# Antibody mutations against archaeal ribonuclease P protein component 4

The target was archaeal ribonuclease P protein component 4: MVRRATIRRIARERMEILFEKAIKIHEREPELAMRYVQIARRIGMKTRVRIPRKYRRLVCRGCKQFVHPGCTLRVRVKPGGQPHITYTCLRCGHITRIPIKKTD

The starting antibody Fv, numbered sequentially along each chain, was: VH: EVQLLESGPELVRLGASVKVSCKASGYPFFGRFMYWVKQSHGKSLEWIGYIVRRNEDTSYNQKFKGKATLTVDKSSSTAFMHLNSLTSEDSAVYYCAREGYNQKKNEEMLYWGQGTSVTVSS VL: DIVMTQAAPSVPVTPGESVSISCRSSKSLDFENFPGNVYWFLQRPGQSPQLLIYRYHKRASGVPDRFSGSGSGTAFTLRISKVEAEDVGVYYCMQGFFDPETFGGGTKLDVK

This is the structural model for those sequences.
């Protein structure tokens, strides 16, 4: 029978495929891209697999919908004493602030 | 259809304060930025800052910190900009502007008020 | 602050001709392989600004096909093909990536 680790590996692979498809098509077919990401979220919830780190910004924490920096996620850099990046969901207005650290 | 109606022209004295209003109509004002922009006579535009209606978060251009204060009244769908300690350099036209987004067409929109002229007399 | 430079303060044009308006930023506006967040506005005499282009190349709703935007990094261009008399006004670029947002100095389009 299929082991739990195998189920989670397959789930992660399918989630990555769905996210990559959504990234490719979101400008041309925004509703289909949103559907792919919702399917990926359901797979993760059923199998208890977290969304891979590289795709976490593509799901709004507020409305749980697919967002993309080139379209539905506005990105701003706030310089100064406490520099940070602001991500704003254009669907629901949810704002996420991430500190910027100088590593160069 | 979204419309932004700003308050009328203001003639004010040096050192006084003024409050410009911007009333939104047409669509609910949710989770979206209301921008404020200054245009001095014969010059380009300057971004003052924004306020988010949902949580009233503000962000100010450093040049305008202490000069401008942005607020909203959700019950009247009106945004306000308060300018204090007026000088001749504050004489300008002030615009409010609001973002919109059409999810089906994947299109951004930007709506502008008609502008409020503020003249600071010596 | 990011300086947006429009080197030409005025450009004369005859209706039916094409024109390009340039805008340069003091810093690259690209982010993680995504194009810069550059806007183009038209301000007709006595009117509020009107959004023409967002995300450097996308036309706002209702903007005619004769308007197009292009660019990357620090250099951005608004092109107007077959200029019409109603296109008279001042054109501003603006960057929306670095806080605070900043505008170019404007380029007046002189339509005969």

All structures and effects on binding were computed rather than determined by experiment.

## Light R55Y

The model predicted essentially unaltered binding for light R55Y, so the starting design remained the reference, the best design so far. In CDR-L2, the arginine had hydrogen-bonded to the target backbone at Pro69 and Cys71, whereas tyrosine only packed against target Gly70. Those bonds therefore seemed replaceable in this setting.

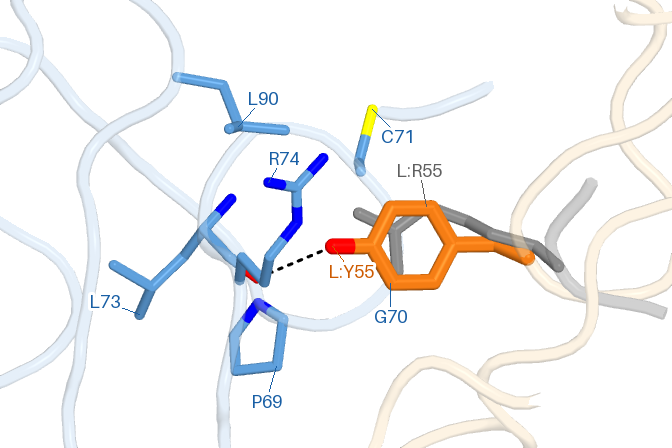
Light R55Y near target Pro69, Gly70 and Cys71, with the old side chain gray, the new one orange and target residues blue. Here and below, any dashes link polar atoms that lie close in one sampled model; the text counts only contacts that most of the models share.

## Heavy D57S + light F98L

The computed effect of heavy D57S + light F98L on binding was negative. Heavy Asp57 (CDR-H2) had formed a salt bridge with target Arg97, and light Phe98 (CDR-L3) had rested on target Val77. The candidate could not be placed reliably, leaving the cause unresolved.

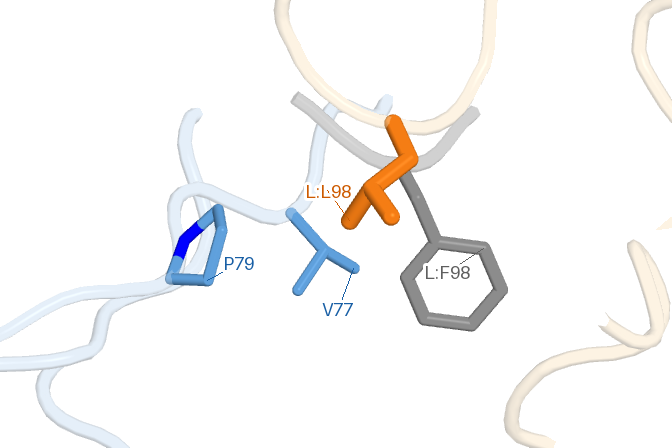
Light F98L beside target Val77 and Pro79.

## Heavy Y101T + light F31W + light K58Q

Adding heavy Y101T + light F31W + light K58Q was expected to weaken binding. Heavy Tyr101 (CDR-H3) had packed against target Thr72 and light Phe31 (CDR-L1) against target Ile85, while light Lys58 (CDR-L2) lay at the fringe. Resizing the aromatic side chains may have spoiled the fit, but no dependable structure emerged to show this.

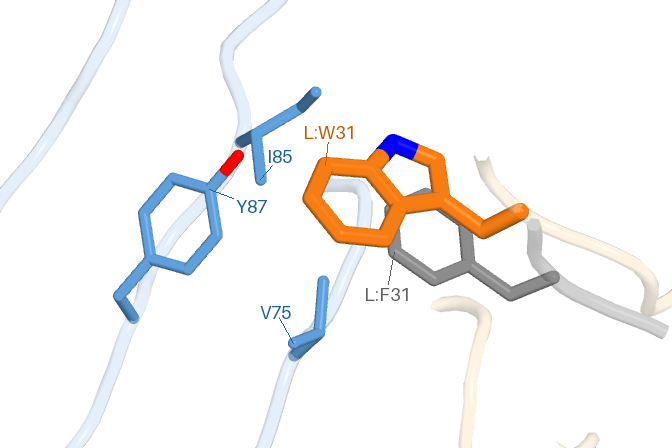
Light F31W with target Val75, Ile85 and Tyr87.

## Heavy G31S

As a variant of the reference, heavy G31S was predicted to bind about equally well and was not retained. This CDR-H1 glycine had only grazed target Cys92 and Gly93, and serine made no persistent contact, consistent with a peripheral position.

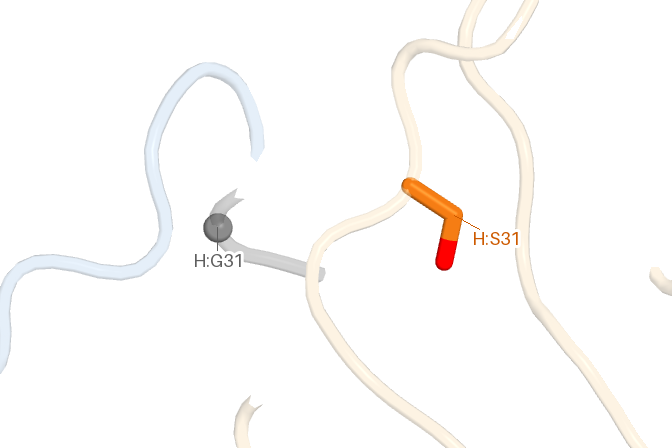
Heavy G31S, with the old binder laid onto the new pose and no target residue close enough to be drawn.

## Light D30R + light F98Q

Light D30R + light F98Q was modelled as binding more tightly and became the reference. Neither residue at light position 30 (CDR-L1) touched the target steadily. Light Gln98 kept the contact with target Val77 and also reached Pro79. Elsewhere, heavy Tyr50 gained a hydrogen bond to target Lys78, and heavy Tyr101 and Gln103 met target Arg91. A shifted fit may explain the gain, which could not be assigned to either mutation.

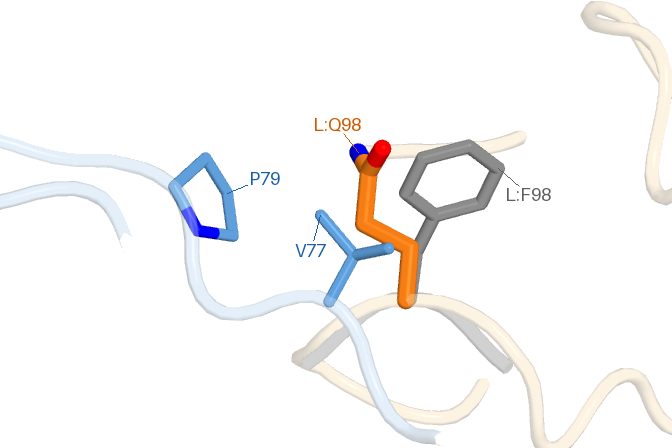
Light F98Q beside target Val77 and Pro79.

## Heavy D57N + light R55K

The model indicated severely impaired binding for heavy D57N + light R55K. In the reference, heavy Asp57 hardly reached target Arg97, but light Arg55 bonded to the target backbone at Pro69, Cys71 and Leu73. Lysine cannot reproduce arginine's spread of hydrogen-bond donors. However, tyrosine had been tolerated earlier and this candidate's placement was uncertain, so the cause remained open.

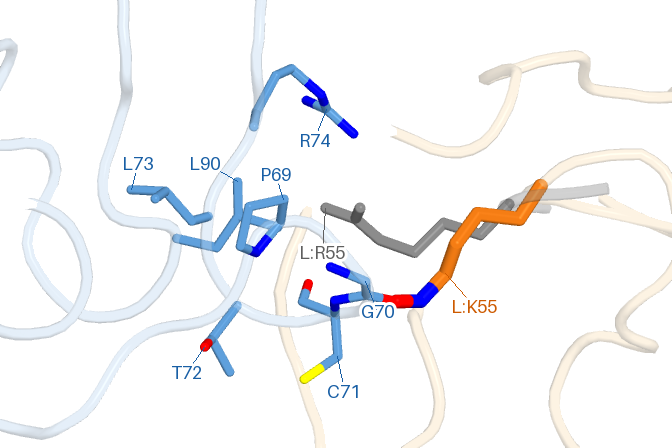
Light R55K near target Pro69, Gly70, Cys71 and Leu73.

## Light F31Y

The predicted effect of light F31Y was negative. The phenylalanine had packed against target Val75 and Tyr87; tyrosine kept the former contact and hydrogen-bonded to the latter. Meanwhile, light Arg55 lost its bonds to target Pro69 and Leu73, and heavy Glu108 left target Leu90. Accommodating the hydroxyl apparently cost more than its bond returned.

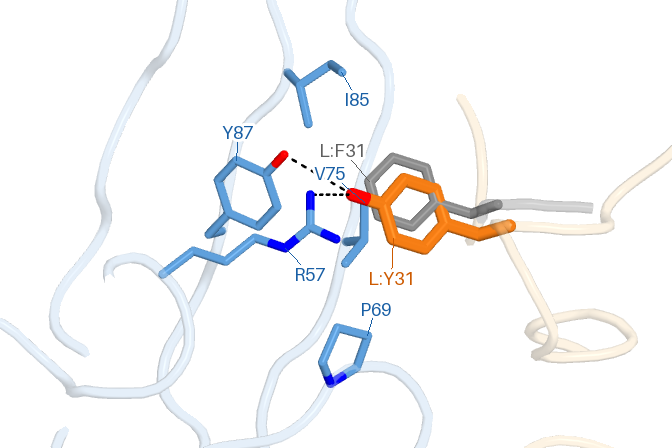
Light F31Y with target Val75 and Tyr87.

## Heavy E99W + light K58N + light E101N

Introducing heavy E99W + light K58N + light E101N was expected to make binding weaker. Heavy Glu99 (CDR-H3) gave up its salt bridge with target Arg74, the tryptophan lying against target Leu90 instead. Light Asn101 (CDR-L3) reduced a salt bridge with target Arg76 to a hydrogen bond, and light Asn58 lost the lysine's bond to the target Gly70 backbone. Removing acidic partners from these arginines plausibly contributed.

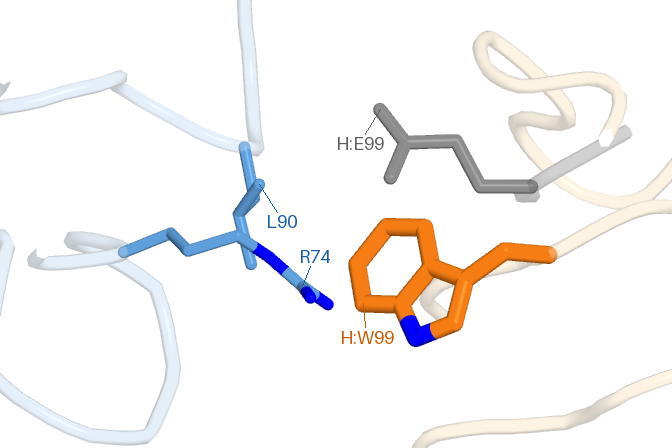
Heavy E99W with target Arg74 and Leu90.

## Light D99E

The light D99E variant was computed to bind about as well as the reference and was set aside. This CDR-L3 residue lost its salt bridge with target Arg76 but still packed against Arg76 and Lys78. Its backbone bond to target Val77 also survived, perhaps explaining why the longer side chain mattered little.

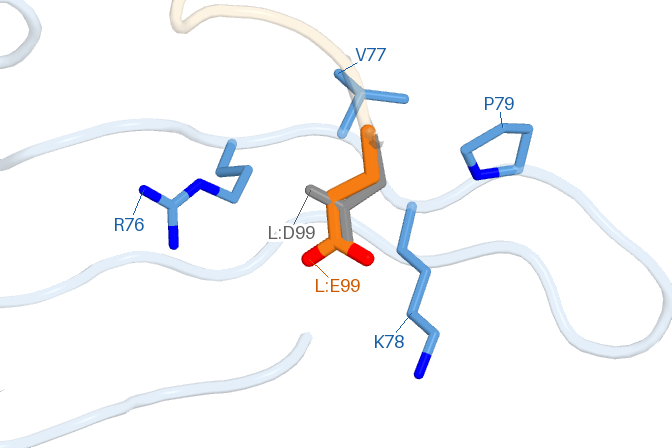
Light D99E alongside target Arg76, Val77 and Lys78.

## Light K58R

Taken alone, light K58R was predicted to bind more tightly, and it became the reference. Lysine's bond to the target Gly70 backbone gave way to arginine packing against helical target Glu27. Neighbouring light His57 gained a hydrogen bond to that glutamate, and light Phe34 regained contact with target Pro69. The longer basic side chain probably helped CDR-L2 engage this acidic spot.

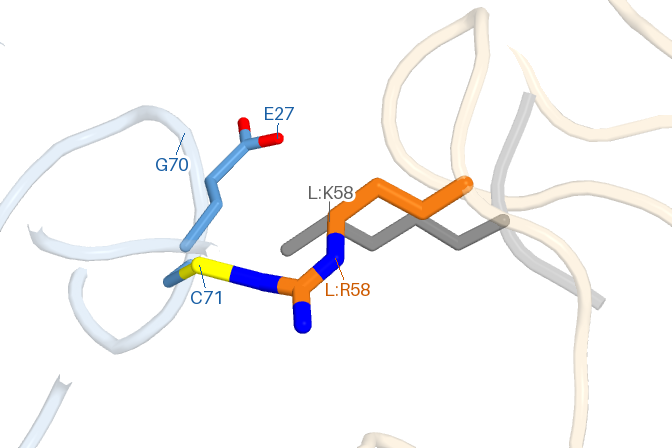
Light K58R near target Glu27, Gly70 and Cys71.

## Heavy N106S + light F97Y

The model predicted impaired binding for heavy N106S + light F97Y. In CDR-H3, the shorter serine still touched target Pro30 but lost asparagine's backbone bond to His26 and its packing on Cys71. Light Tyr97 (CDR-L3) preserved phenylalanine's contacts with target Val77. Light Arg55 again lost bonds to target Pro69 and Leu73, suggesting a loosened interface, although either mutation could have been responsible.

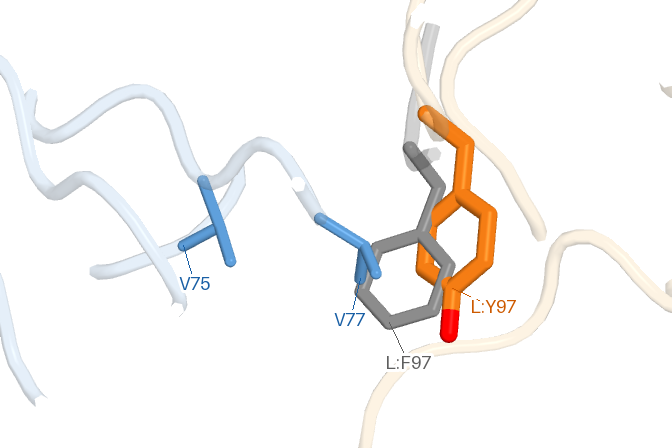
Light F97Y beside target Val75 and Val77.

## Heavy F33I + heavy Y101R + light G96Y

The computed effect of heavy F33I + heavy Y101R + light G96Y was strongly negative. Heavy Ile33 (CDR-H1) largely lost phenylalanine's packing against target Arg74 and Arg76. Heavy Arg101 bonded to the target Cys71 backbone but relinquished Thr72 and Arg91. Light Tyr96 (CDR-L3) hydrogen-bonded to target Arg74 and Arg76, while heavy Tyr35 and Tyr50 lost their bonds to target Arg76 and Lys78. Added bulk may have displaced established partners, and another positive charge probably suited this basic surface poorly.

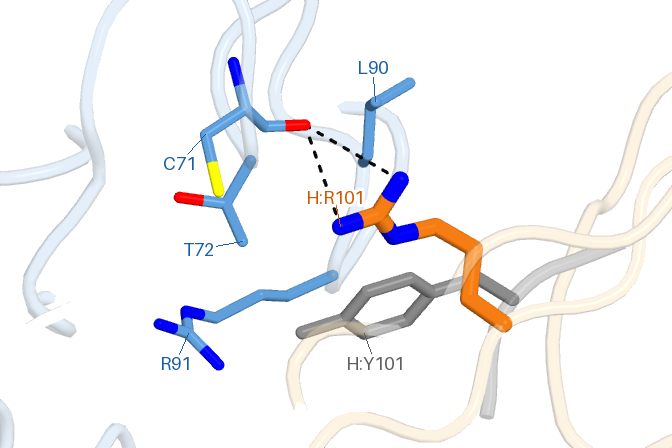
Heavy Y101R with target Cys71, Thr72, Leu90 and Arg91.

## Heavy R32F + heavy R54T + light D99E

Adding heavy R32F + heavy R54T + light D99E was expected to tighten binding, and all three were carried forward. Heavy Phe32 (CDR-H1) exchanged arginine's backbone bond to target Leu90 for packing against Cys92 and Gly93. Heavy Thr54 (CDR-H2) lost only glancing contacts. Light Glu99 now formed a salt bridge with target Lys78 rather than Arg76. Since light D99E had been neutral in an earlier background, the heavy mutations may have mattered more, perhaps by removing positive charge facing a basic target.

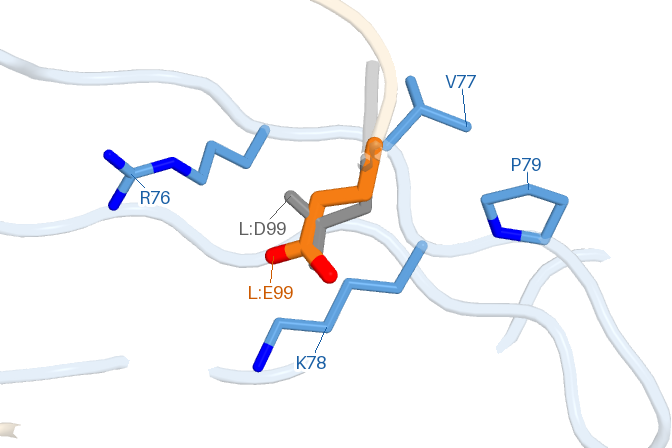
Light D99E alongside target Arg76, Val77, Lys78 and Pro79.

## Heavy F32S + heavy Q103D + light H57R

Relative to the reference, heavy F32S + heavy Q103D + light H57R was predicted to be a much weaker binder. Heavy Asp103 (CDR-H3) added a salt bridge with target Arg91, and light Arg57 replaced a hydrogen bond to target Glu27 with a salt bridge. Heavy Ser32, however, scarcely reached target Gly93 and no longer touched Cys92. The lost aromatic packing may have outweighed the new ion pairs, though it was not tested separately.

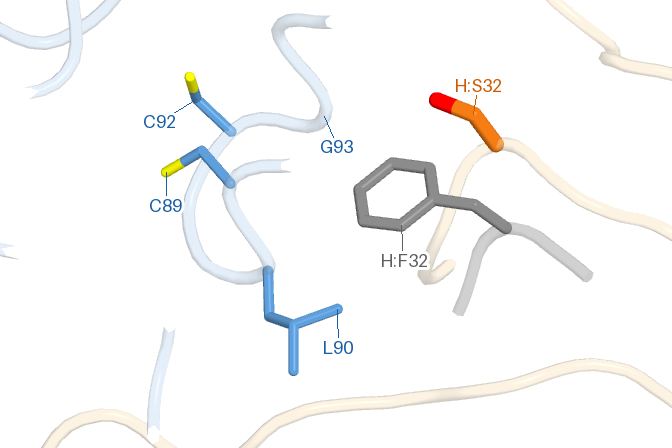
Heavy F32S near target Cys92 and Gly93.

## Heavy D57G + light G96D

The heavy D57G + light G96D candidate was modelled as binding about as tightly as the reference, which was kept. Heavy Gly57 lost the salt bridge with target Arg97, while light Asp96 formed one with target Arg76. Light Tyr39 also lost its bond to target Arg74. Gains and losses may have cancelled.

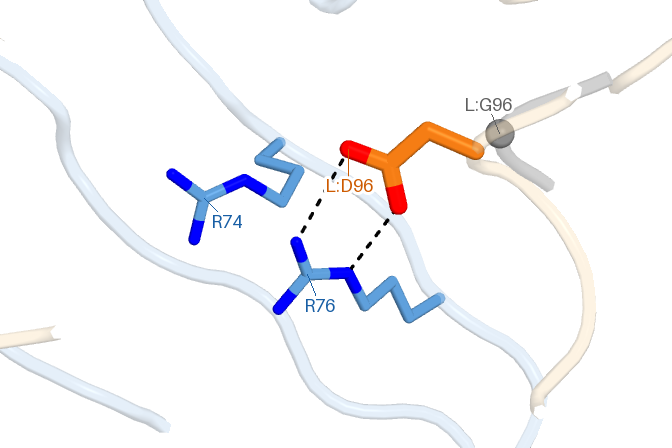
Light G96D with target Arg74 and Arg76.

## Light H57R + light E99Y

The model indicated impaired binding for light H57R + light E99Y. Light Arg57 again paired with target Glu27. Light Tyr99 retained the packing and the backbone bond to target Val77 but could not form a salt bridge with Lys78. That loss may have contributed, although light H57R was never examined alone.

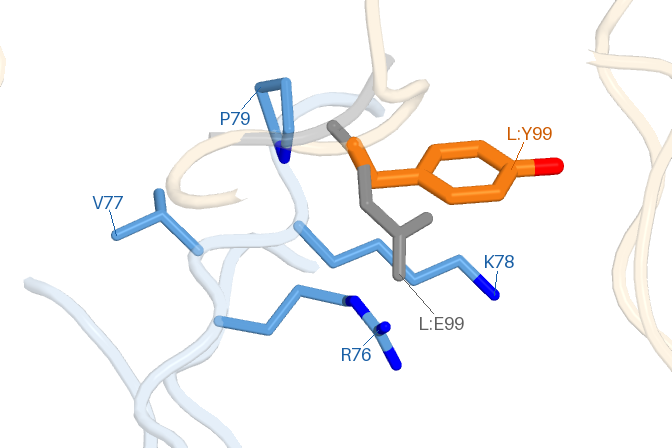
Light E99Y alongside target Arg76, Val77 and Lys78.

## The final design and the target's preferences

The best design combined heavy R32F + R54T with light D30R + K58R + F98Q + D99E. It was predicted to bind far better than the starting design, with a moderately confident interface.

Its sequence was: VH: EVQLLESGPELVRLGASVKVSCKASGYPFFGFFMYWVKQSHGKSLEWIGYIVRTNEDTSYNQKFKGKATLTVDKSSSTAFMHLNSLTSEDSAVYYCAREGYNQKKNEEMLYWGQGTSVTVSS VL: DIVMTQAAPSVPVTPGESVSISCRSSKSLRFENFPGNVYWFLQRPGQSPQLLIYRYHRRASGVPDRFSGSGSGTAFTLRISKVEAEDVGVYYCMQGFQEPETFGGGTKLDVK

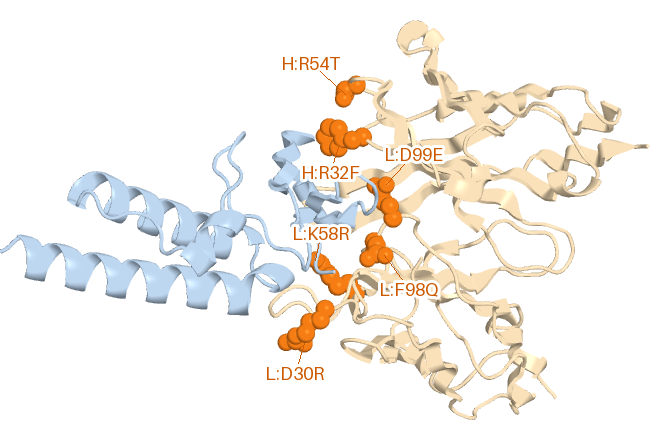
The final complex, with the target pale blue, the binder pale orange and side chains differing from the start as orange spheres.

The predictions favored acidic and aromatic partners for the target's basic strands. Heavy Glu99 and Glu108 paired with target Arg74, light Glu101 with Arg76, and light Glu99 with Lys78, supported by hydrogen bonds from heavy Tyr35, heavy Tyr50 and light Tyr39. Light residues 97 and 99 held target Val77 through backbone bonds. Heavy Asp57's bridge to target Arg97 appeared more negotiable.

Around this core, the predictions favored phenylalanine at light 31 against target Val75 and Tyr87, and aromatic rings at heavy 32, 33 and 101 against target Cys92, Thr88 and Leu90, respectively. Arginine suited light 58, beside target Glu27, while light Arg55 and heavy Asn106 supplied hydrogen bonds to the target backbone.

The changes to avoid, mostly inferred from combined mutations, were neutralizing the central acids, replacing the heavy-chain rings, and enlarging light Phe31. A new hydrogen bond or salt bridge did not ensure better predicted binding, particularly when established contacts were lost.